# Mutating a minibinder against a Parachlamydiales tetraphosphatase

A phenylalanine on a surface helix marks this site on the target, the asymmetrical bis(5'-nucleosyl)-tetraphosphatase from Parachlamydiales. Around it lie several acidic side chains and a short serine-glycine loop. The starting design, a 75-residue minibinder, meets this surface with its first two helices.

Target sequence: MKLETSFGVIPLRKHSGVWEVLLVQHLGGNHWGFPKGKAEDMETSRETASRELLEETGLTIKRYLTDAEIKEHYDFIKGGEEIKKSVTYFIAEVQGKAVFQKEELFNLKWVPLFEAEAHLTFPEARNVCLQAISLFDSFDLTVN

Starting design: RRLTPGELRAGVAEFSRAALGFMKRAVDAGDEGALRYRPDLVFRQFVRSFGDRELGERVMAELLAAVEEHRRALQ

All structures and binding changes here come from computational prediction, with nothing measured at the bench. Each trial mutates the current lead, meaning the best design so far, and is compared with it.

## Trial 1: F to L at position 15, A to G at position 19

For the variant with F to L at position 15 and A to G at position 19, we'd expect binding to be far weaker than the starting design's. Both positions are in helix 1, where F15 lies against the target's V18 and F114, and A19 also meets F114. The variant has no reliable placement on the target. Both mutations remove nonpolar surface, and glycine can loosen a helix, but their effects cannot be separated.

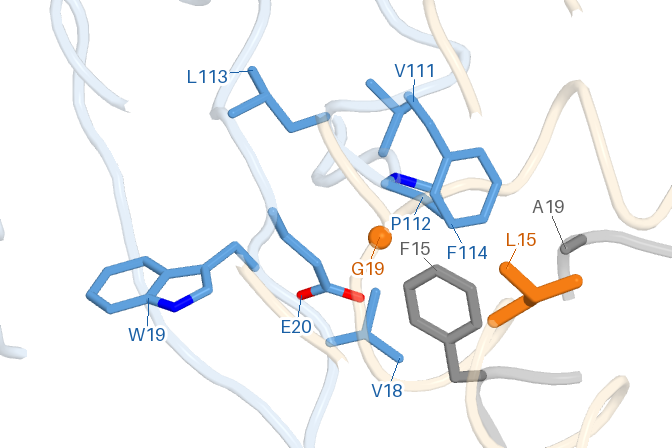
F to L at position 15 and A to G at position 19 near target V18 and F114, with old side chains gray, new ones orange and target residues blue. Here and below, any dashes link polar atoms that lie close in one sampled model; a bond that most other predictions lack is treated as absent in the text.

## Trial 2: L to R at position 8, E to R at position 14

By the model's reckoning, the variant with L to R at position 8 and E to R at position 14 is a stronger binder than the current lead. Position 8 in helix 1 has no lasting contact with the target before or after. Further along that helix, E14 rests on the target's S16, whereas R14 forms a salt bridge with the target's E20 and lies against its P112.

The binder also shifts. Its L3 reaches target S16 and its A18 reaches target P112 and E115, while its F15, A19 and F22 lose touch with target V18, F114 and E115, respectively. The new charge pair is a plausible source of the gain, though neither mutation is tested alone. Both carry forward.

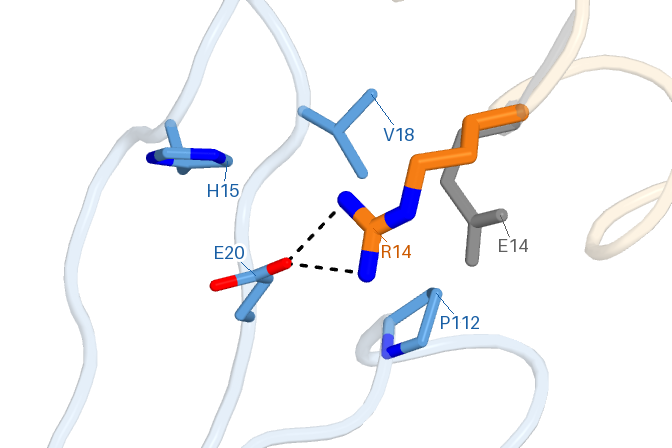
E to R at position 14, with target H15, V18, E20 and P112.

## Trial 3: L to K at position 64

Predicted binding improves with L to K at position 64. Neither side chain at this helix 3 position keeps contact with the target. Elsewhere, the binder's Q45 gains a hydrogen bond to target D137, while its R48 gives up packing against target F136 and a hydrogen bond to the backbone of target F139. These changes do not clearly explain the result, although added positive charge may suit an acidic site. K64 joins the current lead.

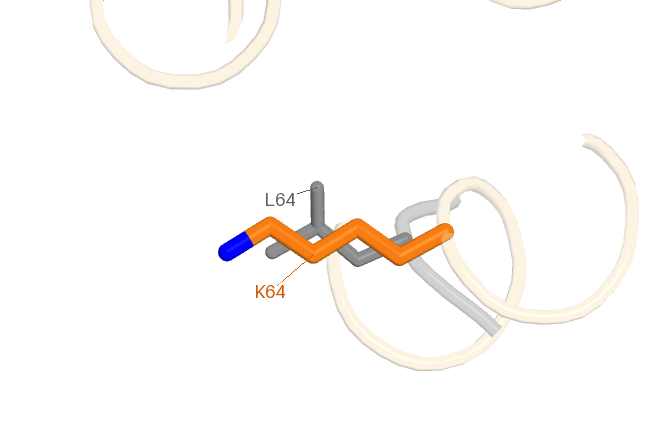
L to K at position 64, with no target residue near enough to draw.

## Trial 4: L to Q at position 3

The computed affinity with L to Q at position 3 trails that of the current lead by a wide margin. L3 sits in the loop before helix 1 and leans on the target's S16. With glutamine there, the model cannot place the binder with confidence. A polar amide may be a poor substitute for leucine's nonpolar surface at this edge of the interface, and L3 stays.

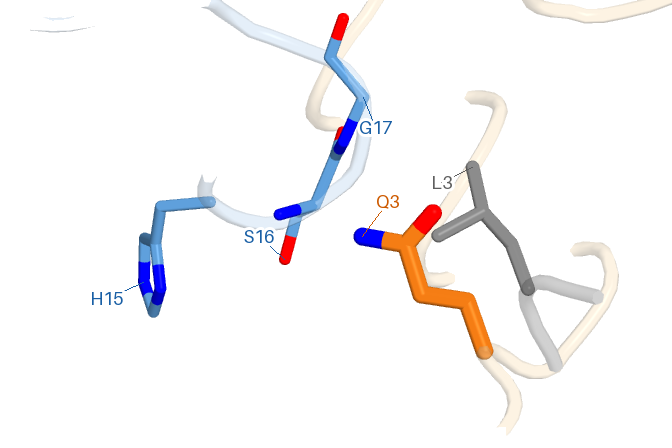
L to Q at position 3, beside target H15, S16 and G17.

## Trial 5: F to T at position 50

If you change F to T at position 50, predicted binding to the target drops sharply. F50, in helix 2, covers the target's G17, and the threonine variant has no dependable bound arrangement. Glycine leaves its backbone open to a flat ring, and a short, branched threonine probably cannot cover the same area. The current lead keeps F50.

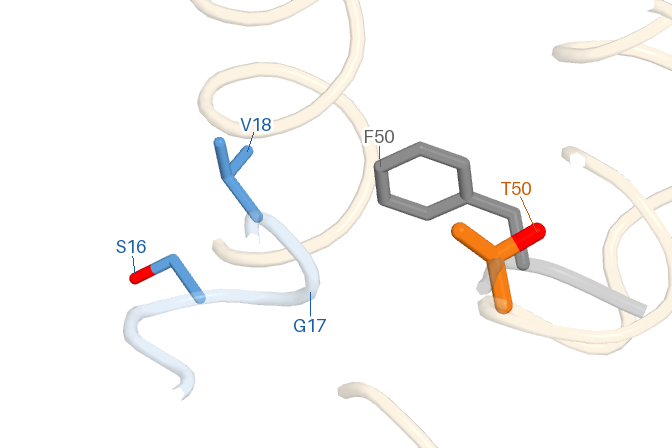
F to T at position 50, beside target S16, G17 and V18.

## Trial 6: F to A at position 15, R to K at position 25

With F to A at position 15 and R to K at position 25, we'd expect much weaker binding than the current lead's. In helix 1, F15 presses against target F114. R25 hydrogen-bonds to that residue's backbone, lies along target E117 and A118, and forms a salt bridge with E117. The variant's placement is too uncertain to read contacts from. Losing either the aromatic ring or the guanidinium group could be costly, and neither mutation is kept.

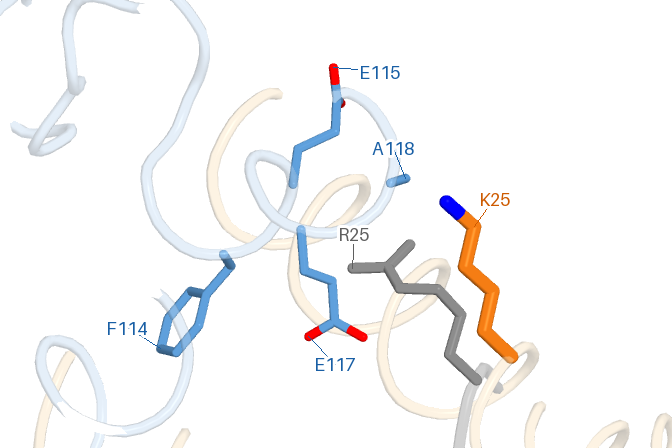
R to K at position 25, with target F114, E115, E117 and A118.

## Trial 7: G to P at position 11, F to Y at position 50

The model rates the variant with G to P at position 11 and F to Y at position 50 a far weaker binder than the current lead. G11 only grazes the target's S16 and V18, while F50 sits on the G17 between them. No convincing complex emerges after the change. Proline may distort helix 1, or tyrosine's hydroxyl may fit poorly by the target loop. Both are dropped.

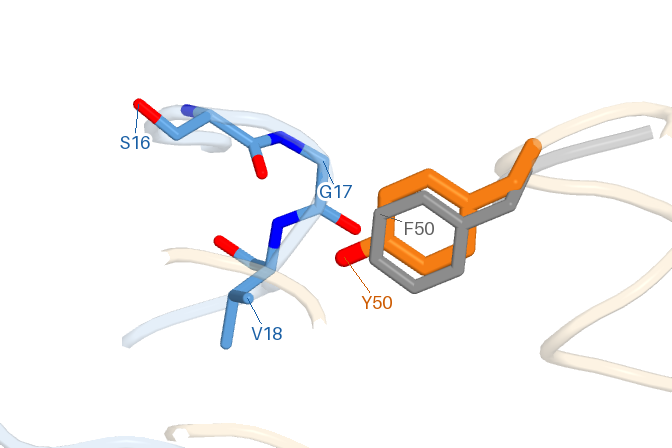
F to Y at position 50, near target S16, G17 and V18.

## Trial 8: V to L at position 42, R to I at position 48

Modelled binding worsens greatly with V to L at position 42 and R to I at position 48. In helix 2 of the current lead, V42 touches target F114, and R48 pairs with target D137 while resting against target L141. The variant cannot be positioned reliably and is set aside. Leucine may crowd F114, and isoleucine cannot form a salt bridge, so either could be responsible.

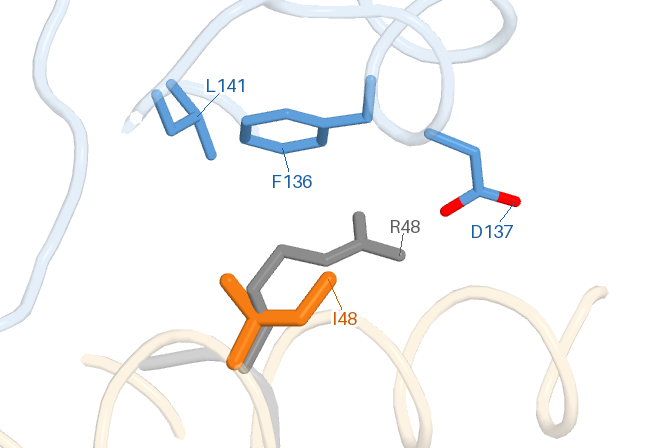
R to I at position 48, with target F136, D137 and L141.

## Trial 9: L to M at position 3, A to D at position 18

The affinity predicted for L to M at position 3 with A to D at position 18 falls far short of the current lead's. L3 contacts the target's S16, and A18 in helix 1 fits against the target's P112. Where the variant sits is unclear. Aspartate would put a negative charge beside a nonpolar ring and near target E115, which looks unfavorable, but methionine may also contribute. Neither is retained.

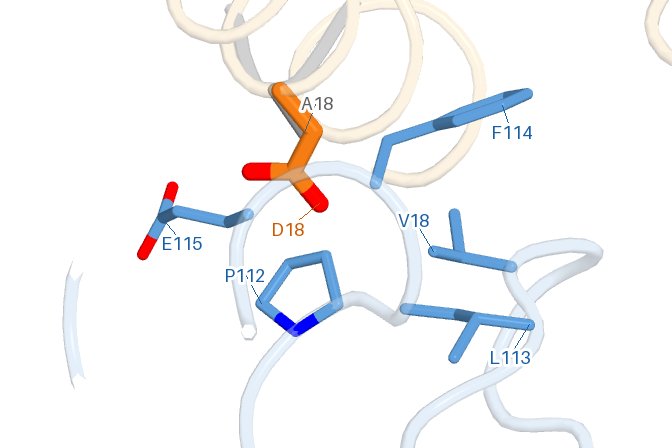
A to D at position 18, near target P112, F114 and E115.

## Trial 10: R to K at position 25

Change R to K at position 25 on its own, and computed binding goes down steeply. Lysine still touches target E117, but it lacks arginine's salt bridge there, its hydrogen bond to the target's F114 backbone and its contact with target A118. The binder's R48 also trades its salt bridge with target D137 for a hydrogen bond to the backbone of target F139.

Positive charge alone seems insufficient at position 25. Arginine's longer reach and broad guanidinium group probably let it engage a carboxylate and a backbone carbonyl together. This mutation could account for the loss in trial 6, although that does not show alanine at position 15 to be harmless. R25 stays.

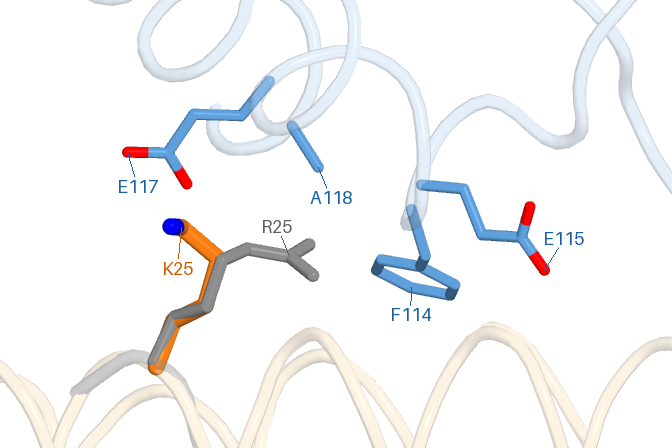
R to K at position 25, beside target F114, E117 and A118.

## Trial 11: E to D at position 7

For E to D at position 7, the expected binding is far weaker than the current lead's. Both side chains in helix 1 merely brush the target's S16, so local contacts do not explain the drop. Over in helix 2, Q45 loses its hydrogen bond to target D137 and R48 loses its salt bridge to the same residue. Aspartate favors helices less than glutamate does and might alter how the binder sits. E7 is retained.

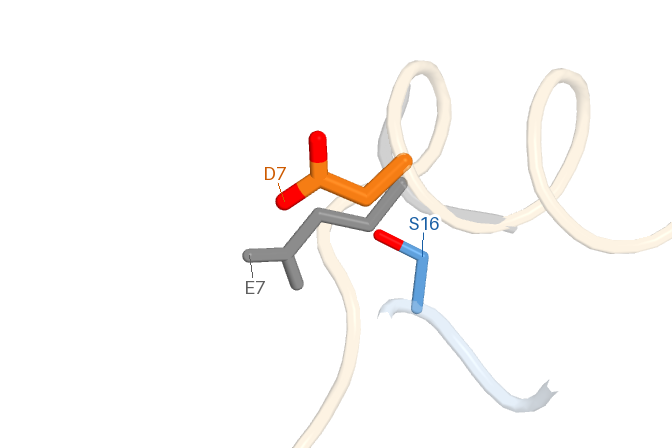
E to D at position 7, with target S16.

## Trial 12: Y to R at position 37

According to the model, Y to R at position 37 makes a stronger binder than the current lead. Neither residue at this helix 2 position steadily touches the target, and contacts elsewhere are unchanged, so they offer no explanation. Longer-range attraction to the acidic site is one possibility, as with K64. R37 carries forward alongside R8, R14 and K64.

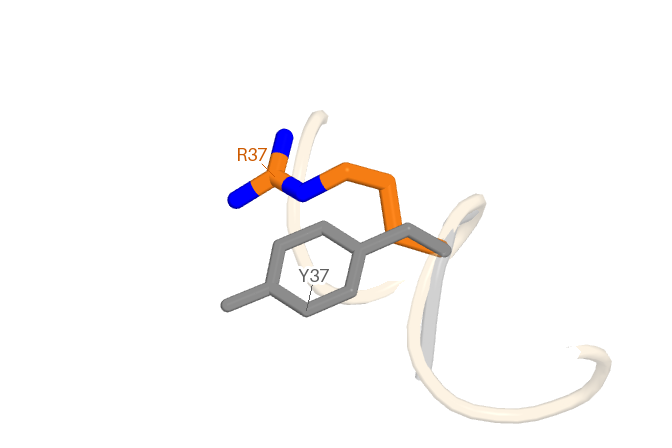
Y to R at position 37, with no target residue close enough to show.

## Trial 13: R to M at position 44

Binding is predicted to worsen with R to M at position 44. R44, in helix 2, forms a salt bridge with target D137, whereas neutral methionine only rests against it. The binder's R48 loses its salt bridge to D137 as well.

New contacts appear from binder A18 to target E115, from binder R38 to target E117 as a salt bridge, and from R48 to the backbone of target F136 as a hydrogen bond. They apparently do not make up for the lost charge pairing at D137, and R44 stays.

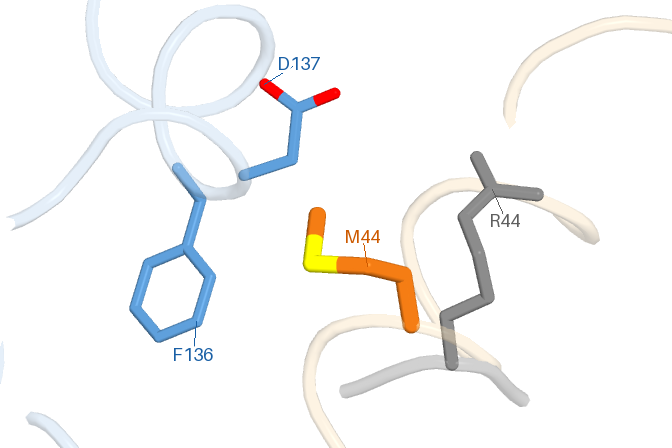
R to M at position 44, beside target F136 and D137.

## Trial 14: L to E at position 3, Q to K at position 45

The modelled affinity with L to E at position 3 and Q to K at position 45 lags far behind the current lead's. L3 meets target S16, while Q45 in helix 2 lies against target F114 and F136 and hydrogen-bonds to target D137. The variant yields no trustworthy complex and is discarded. Lysine's charge may be hard to accommodate among the rings, but trial 4 shows that replacing L3 can be costly by itself.

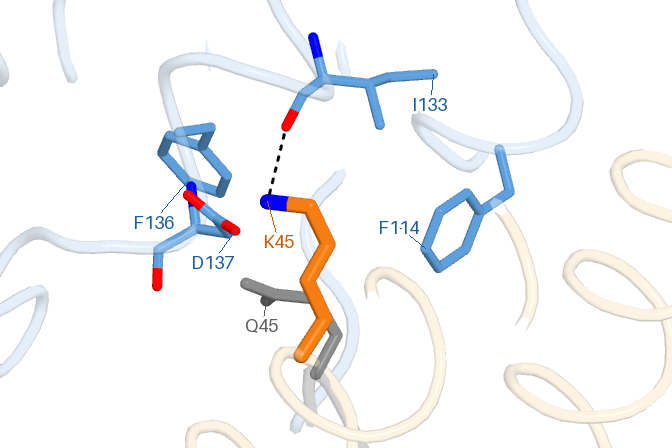
Q to K at position 45, with target F114, I133, F136 and D137.

## Trial 15: L to H at position 3, L to K at position 41

If you change L to H at position 3 and L to K at position 41, expected binding falls a long way. The original leucines contact target S16 from position 3 and target F114, I133 and D137 from position 41 in helix 2. The new contacts cannot be established. Lysine might pair with D137, but it would also bring charge into a largely nonpolar patch. With L3 replaced too, the cause remains open, and both leucines stay.

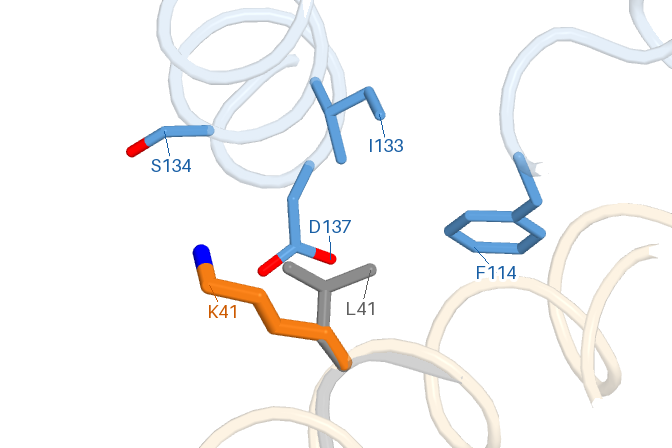
L to K at position 41, near target F114, I133 and D137.

## Trial 16: A to W at position 18

For A to W at position 18, we'd expect binding far below the current lead's. Alanine's methyl group fits against the target's P112, and with tryptophan the model finds no settled way to seat the binder. The bulky indole probably leaves helix 1 too little room. A need for a small, nonpolar residue would also fit the aspartate variant in trial 9. A18 is kept.

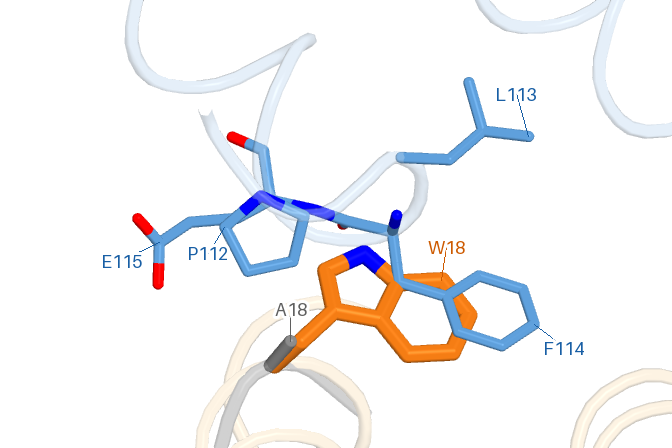
A to W at position 18, with target P112, L113, F114 and E115.

## Trial 17: G to D at position 11

In the model's estimate, G to D at position 11 gives a much weaker binder than the current lead. Glycine hardly reaches the target's S16 and V18, whereas aspartate presses on S16 and G17. Along that loop, binder L3 loses its contact with S16 and binder S49 loses its hydrogen bond to the G17 backbone.

The binder's R48 also loses its salt bridge with target D137, instead touching target F136 and hydrogen-bonding to the backbone of target F139, while binder A18 gains contact with target E115. The added side chain may act as a wedge that disturbs more useful interactions. G11 stays.

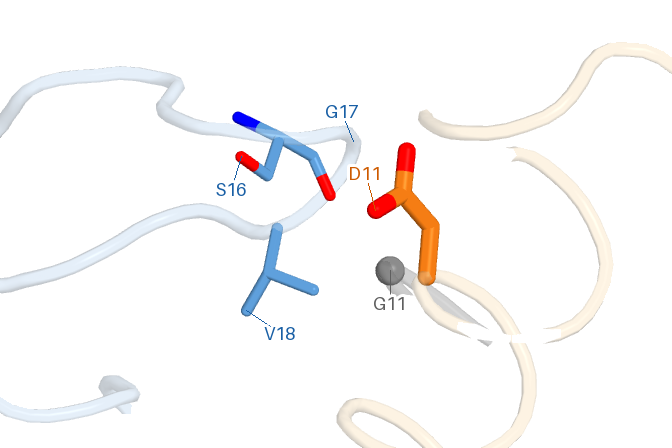
G to D at position 11, beside target S16, G17 and V18.

## Trial 18: M to L at position 23, P to L at position 39

Predicted binding holds about level with M to L at position 23 and P to L at position 39. These positions, in helices 1 and 2 respectively, make no persistent target contact in either design. The binder's L41 picks up a contact with target F136, without evident benefit. The current lead is unchanged.

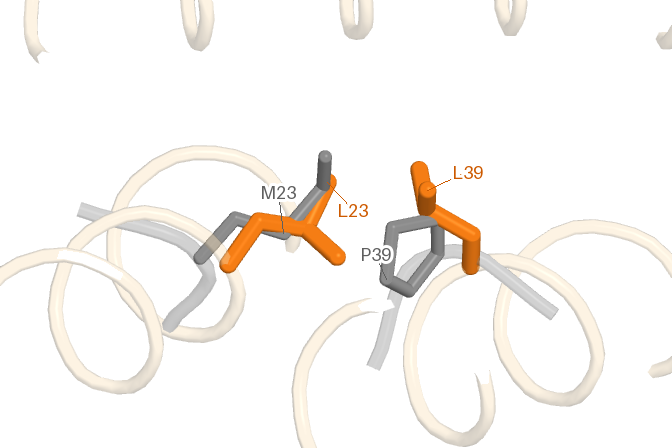
M to L at position 23 and P to L at position 39, with no target residue near enough to appear.

## The final design

The best design overall comes from trial 12 and is predicted to bind far better than the start. It carries L to R at position 8, E to R at position 14, Y to R at position 37 and L to K at position 64, and its interface is modelled with confidence.

Final sequence: RRLTPGERRAGVARFSRAALGFMKRAVDAGDEGALRRRPDLVFRQFVRSFGDRELGERVMAELKAAVEEHRRALQ

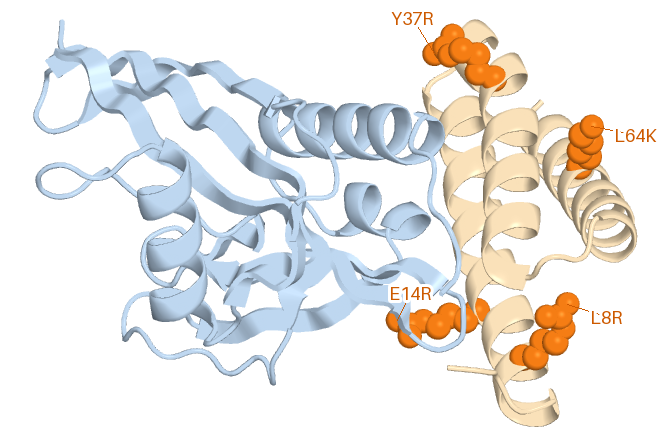
The whole final complex, with the target pale blue, the binder pale orange and the side chains that differ from the start as orange spheres.

## What this target wants from a binder

The predictions favor a nonpolar cradle for target F114, supplied by the binder's F15, F22, L41 and V42, with F22 and L41 also reaching target I133. The evidence here comes from contacts and paired mutations, so each residue's share is uncertain. Beside the cradle, they favor a small alanine at position 18 against target P112. At the target's S16 and G17 loop, the preferred binder residues are leucine at 3, glycine at 11 and phenylalanine at 50, with S49 hydrogen-bonding to the target backbone.

The predictions also favor arginines facing the target's acids: binder R14 at E20, R25 at E117, and R44 and R48 at D137, where binder Q45 adds a hydrogen bond. Every retained mutation makes the binder more positive, and at positions 37 and 64 the predicted benefit comes without steady contact.

The changes to avoid, on these predictions, are bulk at position 18, aspartate at 7 or 11, polar replacements at 3 or 50, and swapping out arginine at 25 or 44, even for lysine in the case of 25. Lysine at 41 or 45 also fares badly, though only in paired trials, so extra positive charge looks safer away from the packed center of the interface.